Reshaping a minibinder for a DUF86 protein

The starting design is a helical minibinder of 85 residues, set against a mostly helical face of a DUF86 domain-containing protein from Bacillota.

Target sequence: MYGRCDDINNLNIDLLQQKSTDIIYARKLLNKYAKIPIRAFLADETVISAANYQLIVAIEAAQNICNHLAARVAKKAPTSYSDCYLILRDEGIISDELGSSLAKMAKFRNLLVHKYGNIDNAIVYNIISSGQLDYFNLFLEAVKKLVEE

Starting binder: DEEEELDELIIKIAEAMLFNGDATDEEWERFFKIAKSDADYVVEVLRSRGYSENDISFAMAFAAVGQEEWEENGGSSEAIKEFLQ

Co-folded model of the target and the binder:
């Protein structure tokens, strides 16, 4: 039974590392798609599907990290996907800007999963090509800082 | 005047979608009519008020899906709020 580091007051380092790796890999692929000119991107249903999938992977991995930190550090249960990031912001774990941006990404994940086909793919392209994905890096930096404490 | 009132409505709905602000069913209905008839105007208002291009992109994505939820649920803002949780 021992060998886990996920008791109520300790961070699960293996979970954090696994989900961080998922985010890094998804971002690598999304950055590749973001270099495709927008007209070529919008014409390629295979690339669009891959971008949507990898964006969901990154958002869900970040959400898993957030839920873990909310439970173990903040000792609070989020009421929604987006609320989780506001909890971390209110606890001072992440900045106001980072919390707001990740909360909006969490809301956007609902659209990607539940309303696929109703999303304007130009919006997906703008999100992956406009620096919004850099907030994932800032989030992982905040997680590293917290683990090193 | 009427244009200032329309701009204030657009901002109120954008805050509801992006930052969990509140709006009435009548305000949501008025917003959806504007967004359907003149989406470029909505974007221009948000840009002029200092919303980032990413926030505008989120707002327009949420508005498009929110309109579908509104129509499917008989004009209820509660369905939109639940979807955007």
């Amino acid at each position: 039974m021992y060998g886990r580091c996920d008791d109520i007051n300790n961070l699960n380092i293996d979970l954090l590392q696994q989900k961080s790796t998922d985010i890094i890999y998804a971002r690598k692929l999304l950055n590749k798609y973001a270099k495709i000119p927008i007209r070529a991107f919008l014409a390629d249903e295979t690339v669009i599907s891959a971008a949507n999938y990898q964006l969901i992977v990154a958002i869900e991995a970040a959400q898993n990290i957030c839920n873990h930190l909310a439970a173990r550090v903040a000792k609070k249960a989020p009421t929604s996907y987006s609320d989780c990031y506001l909890i971390l912001r209110d606890e001072g774990i992440i900045s106001d800007e980072l919390g707001s941006s990740l909360a909006k990404m969490a809301k956007f994940r609902n659209l990607l999963v539940h309303k696929y086909g109703n999303i304007d793919n130009a919006i997906v392209y703008n999100i992956i090509s406009s620096g919004q994905l850099d907030y994932f890096n800032l989030f992982l930096e905040a997680v590293k800082k917290l683990v090193e404490e | 005047d009427e244009e200032e009132e329309l701009d204030e409505l657009i901002i109120k709905i954008a805050e509801a979608m992006l930052f969990n602000g509140d709006a009435t069913d009548e305000e949501w209905e008025r917003f959806f009519k504007i967004a359907k008839s003149d989406a470029d105007y909505v974007v221009e208002v948000l840009r002029s008020r200092g919303y980032s291009e990413n926030d505008i992109s989120f707002a327009m994505a949420f508005a498009a899906v929110g309109q579908e939820e509104w129509e499917e649920n008989g004009g209820s803002s509660e369905a939109i709020k639940e979807f955007l949780q």

The binder's fourth helix supplies most of the interface, laying Phe58 and Phe62 against target Phe108 and its neighbours, with acidic side chains reaching target Lys104 and Lys115. The first and fifth helices and nearby loops add further contacts. All structures and binding effects here come from computer prediction, not from laboratory measurement. Replacements are always in the binder, and each candidate is compared with the parent sequence, the best design up to that point.

1. In the first helix, Phe19 grazes target Ser100, Lys104 and Lys107; in the fourth, Glu68 hydrogen-bonds to target Asn118. What is the predicted binding consequence of p.Phe19Leu with p.Glu68Ser? Decline. The backbones of binder Leu19 and Ala16 gain hydrogen bonds to target Lys107, but binder Asn20 loses its own, Ser68 makes no lasting contact, and Phe58 leaves target Met105 and Gln132. The losses may outweigh the gains, and the starting design remains the parent.

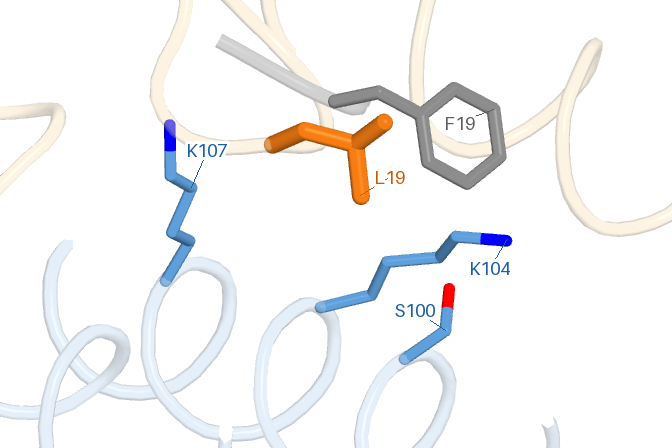
Close-up of p.Phe19Leu beside target Ser100, Lys104 and Lys107, with the old side chain gray, the new one orange and target residues blue. Throughout, dashed lines are the polar contacts of just the one model drawn; the text goes by what most predictions agree on, which may be fewer bonds.

2. Phe83, in the fifth helix, rests against target Asn110, Leu111 and Lys115, and its backbone hydrogen-bonds to Asn110. If p.Phe83Leu were made, would predicted binding suffer? No, it would improve. Leucine keeps the backbone bond and the contact with Leu111. A smaller hydrophobic side chain may fit more easily here, though the contacts alone do not explain the gain. The replacement is carried forward.

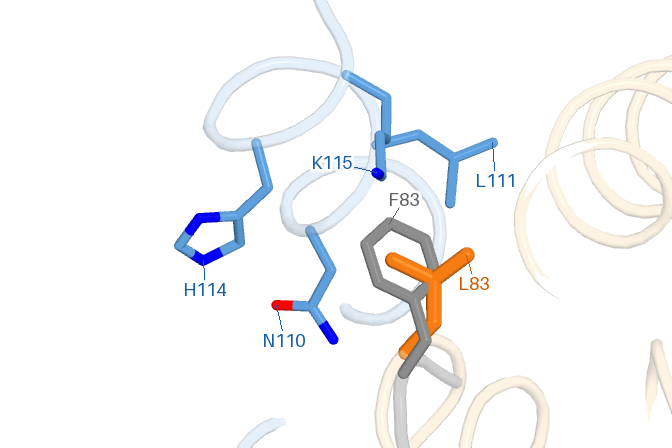
Close-up of p.Phe83Leu with target Asn110, Leu111, His114 and Lys115.

3. In the fourth helix, Asn54 hydrogen-bonds to target Ser130, while Gln67 has no regular partner. For predicted binding, is p.Asn54Val with p.Gln67Lys an upgrade or a downgrade? An upgrade. Val54 trades the hydrogen bond for packing against target Gln132, Lys67 stays clear of the target, and binder Glu68 no longer rests against target Asn118. Nonpolar contact may suit position 54, but the two effects cannot be separated. Both enter the parent sequence.

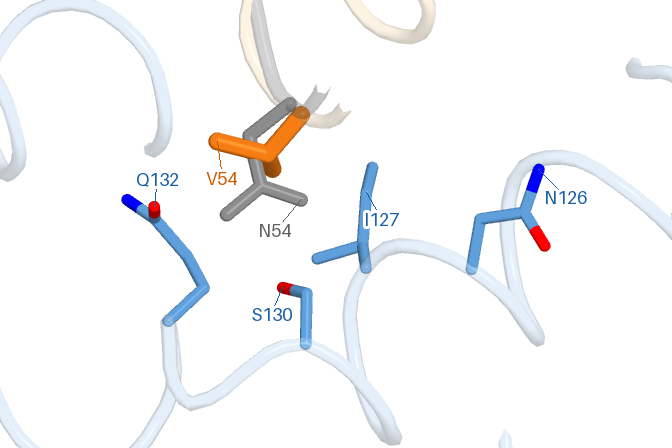
Close-up of p.Asn54Val with target Asn126, Ile127, Ser130 and Gln132.

4. Along the same helix, Asp55 and Glu69 form salt bridges with target Lys104 and Lys115 respectively, and Val65 lies against target Leu111 and Lys115. Do p.Asp55Glu, p.Val65Leu and p.Glu69Met together leave predicted binding increased, decreased or unchanged? Greatly decreased. The binder can no longer be placed reliably. Methionine cannot form a salt bridge, and the other two longer side chains might crowd the interface. None is kept.

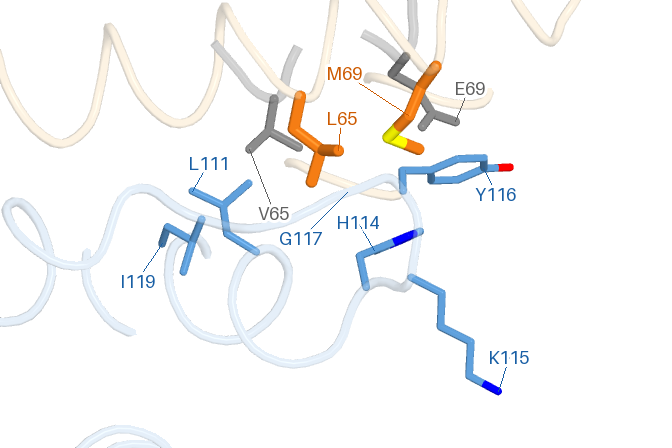
Close-up of p.Val65Leu and p.Glu69Met near target Leu111, His114 and Lys115.

5. Ser57, also in the fourth helix, only brushes target Ile123 and Asn126, while Val65 contacts target Leu111 and Lys115. What verdict describes the predicted binding effect of p.Ser57Asp with p.Val65Gly? Improvement. Asp57 lies against Ile123 and hydrogen-bonds to Asn126. Gly65 makes little contact, but binder Glu68 and Leu83 now meet Lys115, Glu68 through a salt bridge. Removing the valine may give that lysine room, although either replacement could be responsible. Both are retained.

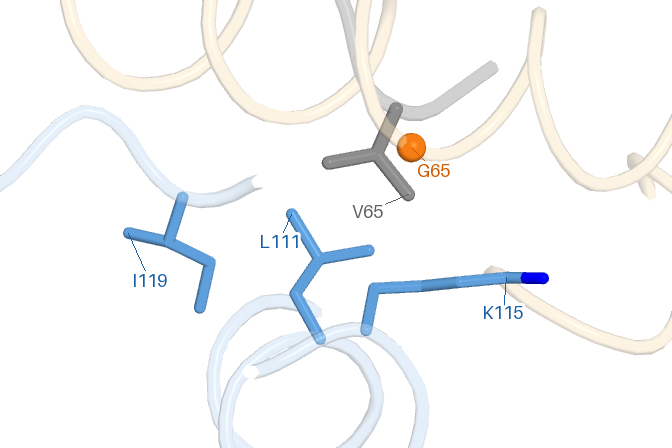
Close-up of p.Val65Gly with target Leu111, Lys115 and Ile119.

6. The backbone of Met17, in the first helix, hydrogen-bonds to target Lys107, while Asp55 and Glu72 pair with target Lys104 and Lys115. Would predicted binding suffer with p.Met17Leu, p.Asp55Tyr and p.Glu72Ser? Yes, severely. No dependable arrangement of the complex emerges. Removing two negative charges that face lysines is a plausible cause, and the parent sequence stands.

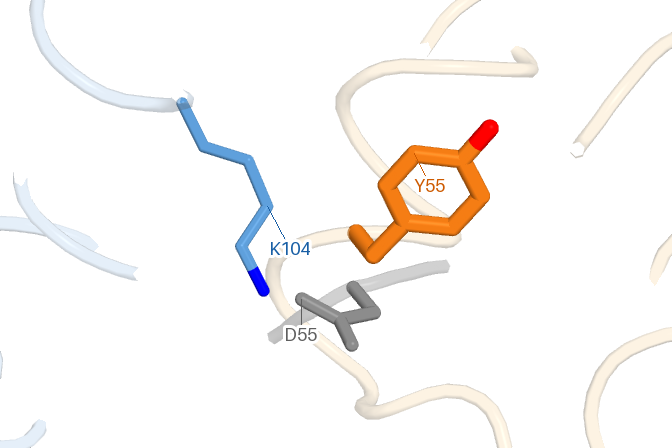
Close-up of p.Asp55Tyr near target Lys104, with the candidate laid onto the earlier design's pose.

7. Asp57 contacts target Ile123 and Asn126, Ala64 skims target Asn118, and Leu84 in the fifth helix skims target Lys107, Asn110 and Leu111. Are p.Asp57Ser, p.Ala64Gly and p.Leu84Phe together a predicted upgrade or downgrade for binding? A large downgrade. Phe84 settles against Lys107 and binder Val54 reaches target Ser130, but Ser57 loses the hydrogen bond to Asn126 and Gly64 has no lasting contact. That lost bond may matter, as may a second glycine loosening the helix beside Gly65. The set is dropped.

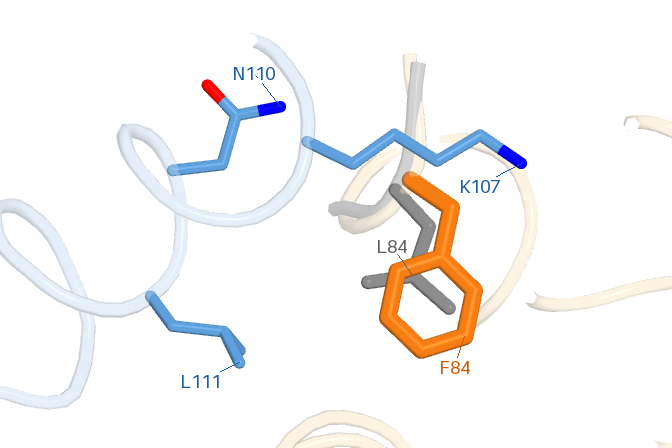
Close-up of p.Leu84Phe with target Lys107, Asn110 and Leu111.

8. Asn20, in the loop after the first helix, hydrogen-bonds to target Lys107; Ser77 in the fifth helix has no steady partner. With p.Asn20Asp and p.Ser77Ala, is predicted binding increased, decreased or unchanged? Sharply decreased. The binder's position becomes uncertain. An aspartate near a lysine looks attractive on charge alone, so the known contacts do not explain this result. Neither replacement is kept.

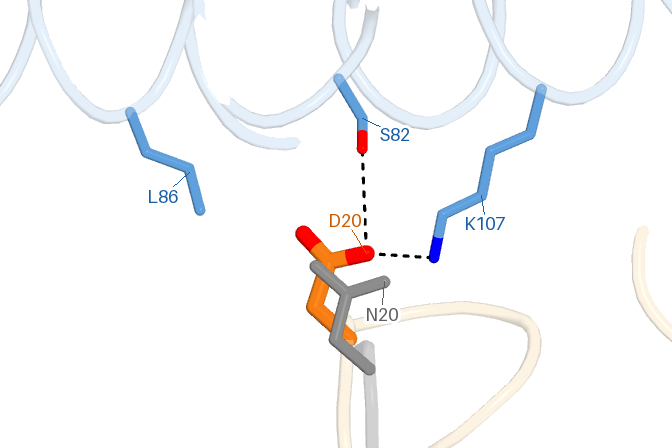
Close-up of p.Asn20Asp with target Ser82, Leu86 and Lys107.

9. Tyr41 sits in the third helix, without a consistent target contact. What is the predicted binding consequence of p.Tyr41Arg? None. Arginine makes no consistent contact either, which probably explains why the candidate fares about the same. The parent sequence keeps its tyrosine.

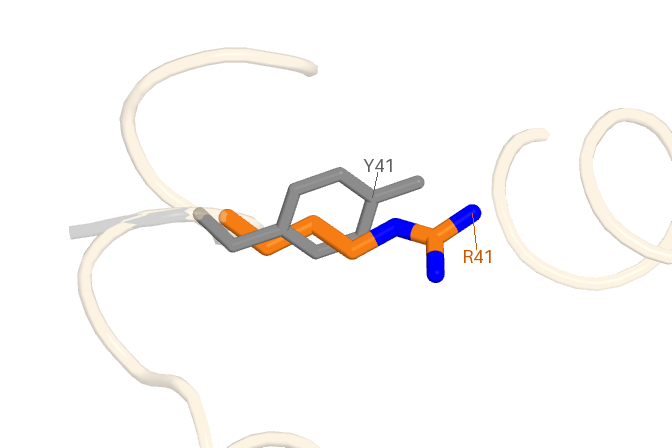
Close-up of p.Tyr41Arg, with no target residue near enough to be drawn.

10. Leu18 in the first helix leans on target Lys104, and Phe58 nestles among target Lys104, Met105, Phe108 and Ile127. If p.Leu18Val and p.Phe58Gln were made, would predicted binding suffer? Yes, heavily. The complex has no trustworthy geometry. Polar glutamine is probably a poor substitute for an aromatic ring in this largely hydrophobic patch, though the shorter Val18 may contribute. Both are discarded.

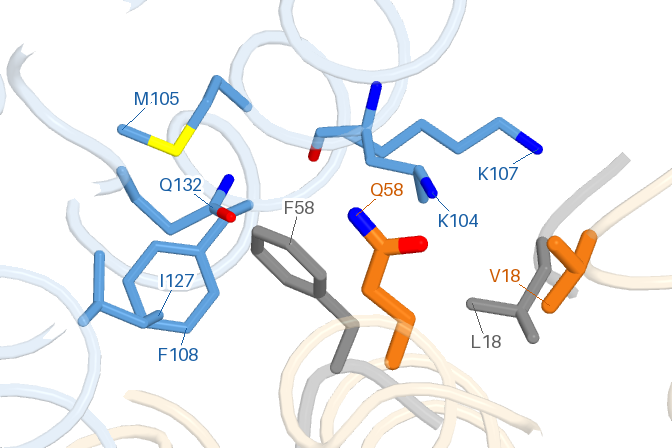
Close-up of p.Phe58Gln and p.Leu18Val near target Lys104, Met105, Phe108 and Ile127, with the candidate laid onto the earlier design's pose.

11. Glu69 forms a salt bridge with target Lys115, while Leu84 lightly touches target Lys107, Asn110 and Leu111. For predicted binding, is p.Glu69Ser with p.Leu84Ile an upgrade or a downgrade? A steep downgrade. Where the binder sits is left unresolved. Serine, like methionine earlier, removes the charge at position 69, which suggests the salt bridge matters, but neither was tried alone. The parent sequence is unchanged.

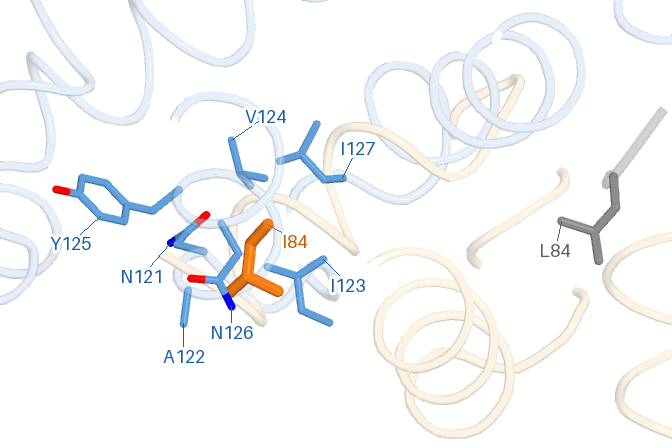
Close-up of p.Leu84Ile with target residues Asn121 to Ile127, the candidate being laid onto the earlier design's pose.

12. Asp55 pairs with target Lys104, and one helical turn away Phe58 covers target Met105, Phe108 and Ile127. Do p.Asp55Ser and p.Phe58Asp increase predicted binding, decrease it or leave it unchanged? They decrease it greatly. No convincing binding mode is found. The pair removes a salt bridge and puts a charge where burial among hydrophobic residues would likely be costly. Neither is carried forward.

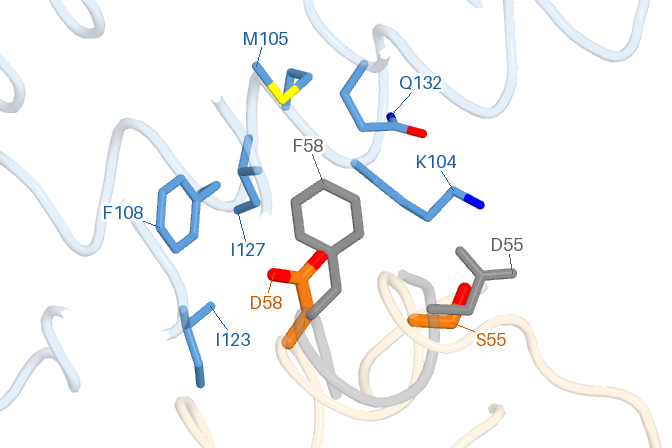
Close-up of p.Phe58Asp and p.Asp55Ser near target Lys104, Met105, Phe108 and Ile127, with the candidate laid onto the earlier design's pose.

13. Val54 rests against target Gln132, Phe58 occupies the patch around target Phe108, and Met60, on the same helix, has no regular target contact. In brief, what do p.Val54Thr, p.Phe58Glu and p.Met60Ile do to predicted binding? They bring a large decline. The binder's placement is unreliable, as with glutamine and aspartate at position 58. Loss of the ring is the common thread and a likely cause, though never isolated. The parent sequence stays.

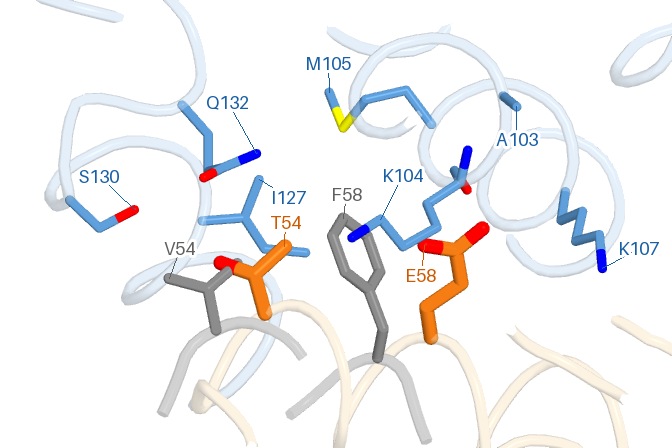
Close-up of p.Phe58Glu and p.Val54Thr near target Lys104, Met105, Ile127 and Gln132, with the candidate laid onto the earlier design's pose.

14. Leu18 lies against target Lys104, and Phe19 grazes target Ser100, Lys104 and Lys107. Would predicted binding suffer with p.Leu18His and p.Phe19Ile? Yes, greatly. The two proteins cannot be positioned with confidence. Such modest contacts hardly explain so large a drop; these residues may also help hold the first helix in place. Both replacements are set aside.

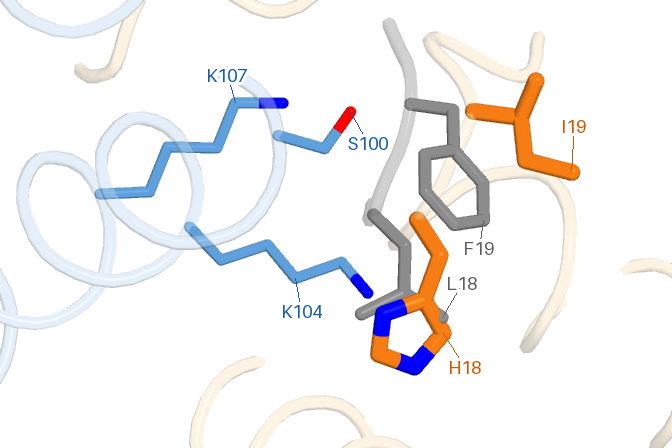
Close-up of p.Leu18His and p.Phe19Ile with target Ser100, Lys104 and Lys107.

15. Glu72, late in the fourth helix, forms a salt bridge with target Lys115. Is p.Glu72Phe a predicted upgrade or downgrade for binding? A major downgrade. The binder shifts, with Phe72 against target Asn110 and His114 and Glu69 meeting target Leu111 and His114. Binder Glu68 loses its salt bridge to Lys115, and Asp55 its packing against target Lys104. This lone replacement suggests that the acid at position 72 helps keep the helix aligned. The parent keeps Glu72.

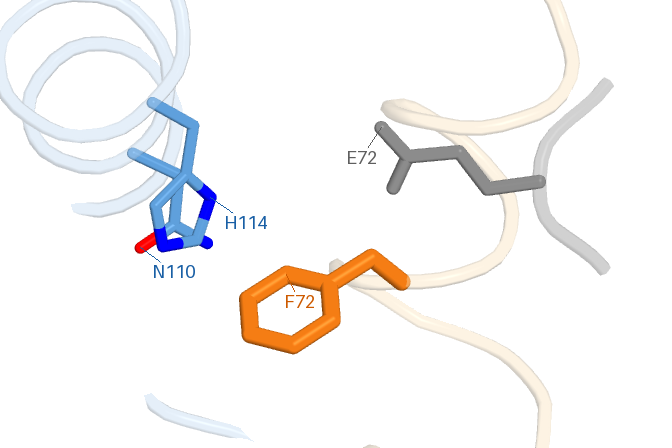
Close-up of p.Glu72Phe with target Asn110 and His114, the old binder being laid onto the new pose.

16. Ala35 in the second helix and Tyr41 in the third have no steady target contacts, while Ala64 skims target Asn118. With p.Ala35Leu, p.Tyr41Arg and p.Ala64Arg, is predicted binding increased, decreased or unchanged? Increased. Leu35 and Arg41 stay off the interface, Arg64 just reaches target Asp120, and binder Leu18 stops leaning on target Lys104. These contacts explain little. Since p.Tyr41Arg alone made little difference, attraction between Arg64 and Asp120 or better internal packing by Leu35 might be involved. All three are kept.

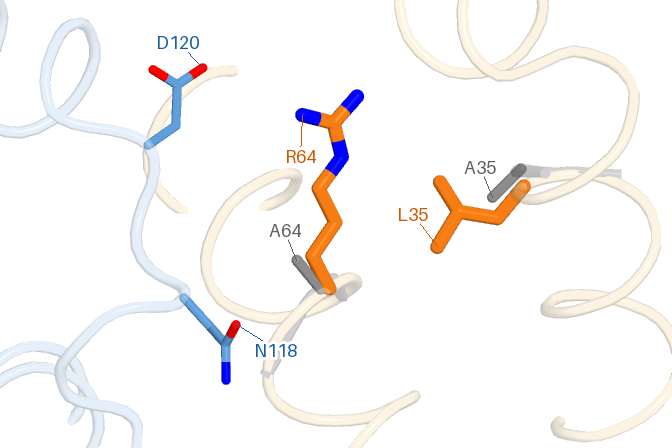
Close-up of p.Ala64Arg and p.Ala35Leu, with target Asn118 and Asp120.

The best design overall carries p.Ala35Leu, p.Tyr41Arg, p.Asn54Val, p.Ser57Asp, p.Ala64Arg, p.Val65Gly, p.Gln67Lys and p.Phe83Leu. Its interface is confidently modelled, and its predicted binding is far better than that of the starting design.

Final binder: DEEEELDELIIKIAEAMLFNGDATDEEWERFFKILKSDADRVVEVLRSRGYSEVDIDFAMAFARGGKEEWEENGGSSEAIKELLQ

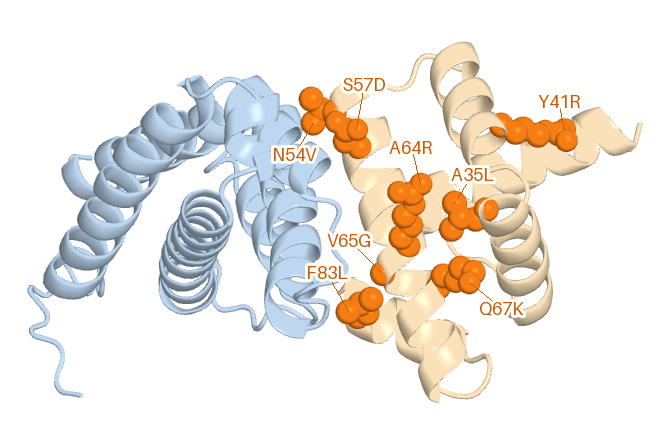
The whole final complex, with the target pale blue, the binder pale orange and side chains that differ from the start as orange spheres.

For this target, the predictions favor a hydrophobic centre flanked by acids. Binder Phe58, Ala61 and Phe62 cover the patch formed by target Met105, Phe108, Leu111, Ile123 and Ile127. Binder Asp55 pairs with target Lys104, while Glu68, Glu69 and Glu72 surround target Lys115. At the edges, the binder's Met17 backbone and Asn20 hydrogen-bond to target Lys107, and leucine is preferred to phenylalanine at position 83, beside target Leu111. Valine at 54, aspartate at 57 and glycine at 65 also appear in improved candidates, though each arrived with another replacement.

The predictions disfavor polar or charged side chains at binder position 58, loss of the acids facing the target's lysines, and changes at positions 18 to 20. Most of these warnings rest on combined replacements; the most direct is against trading Glu72 for a bulky aromatic residue.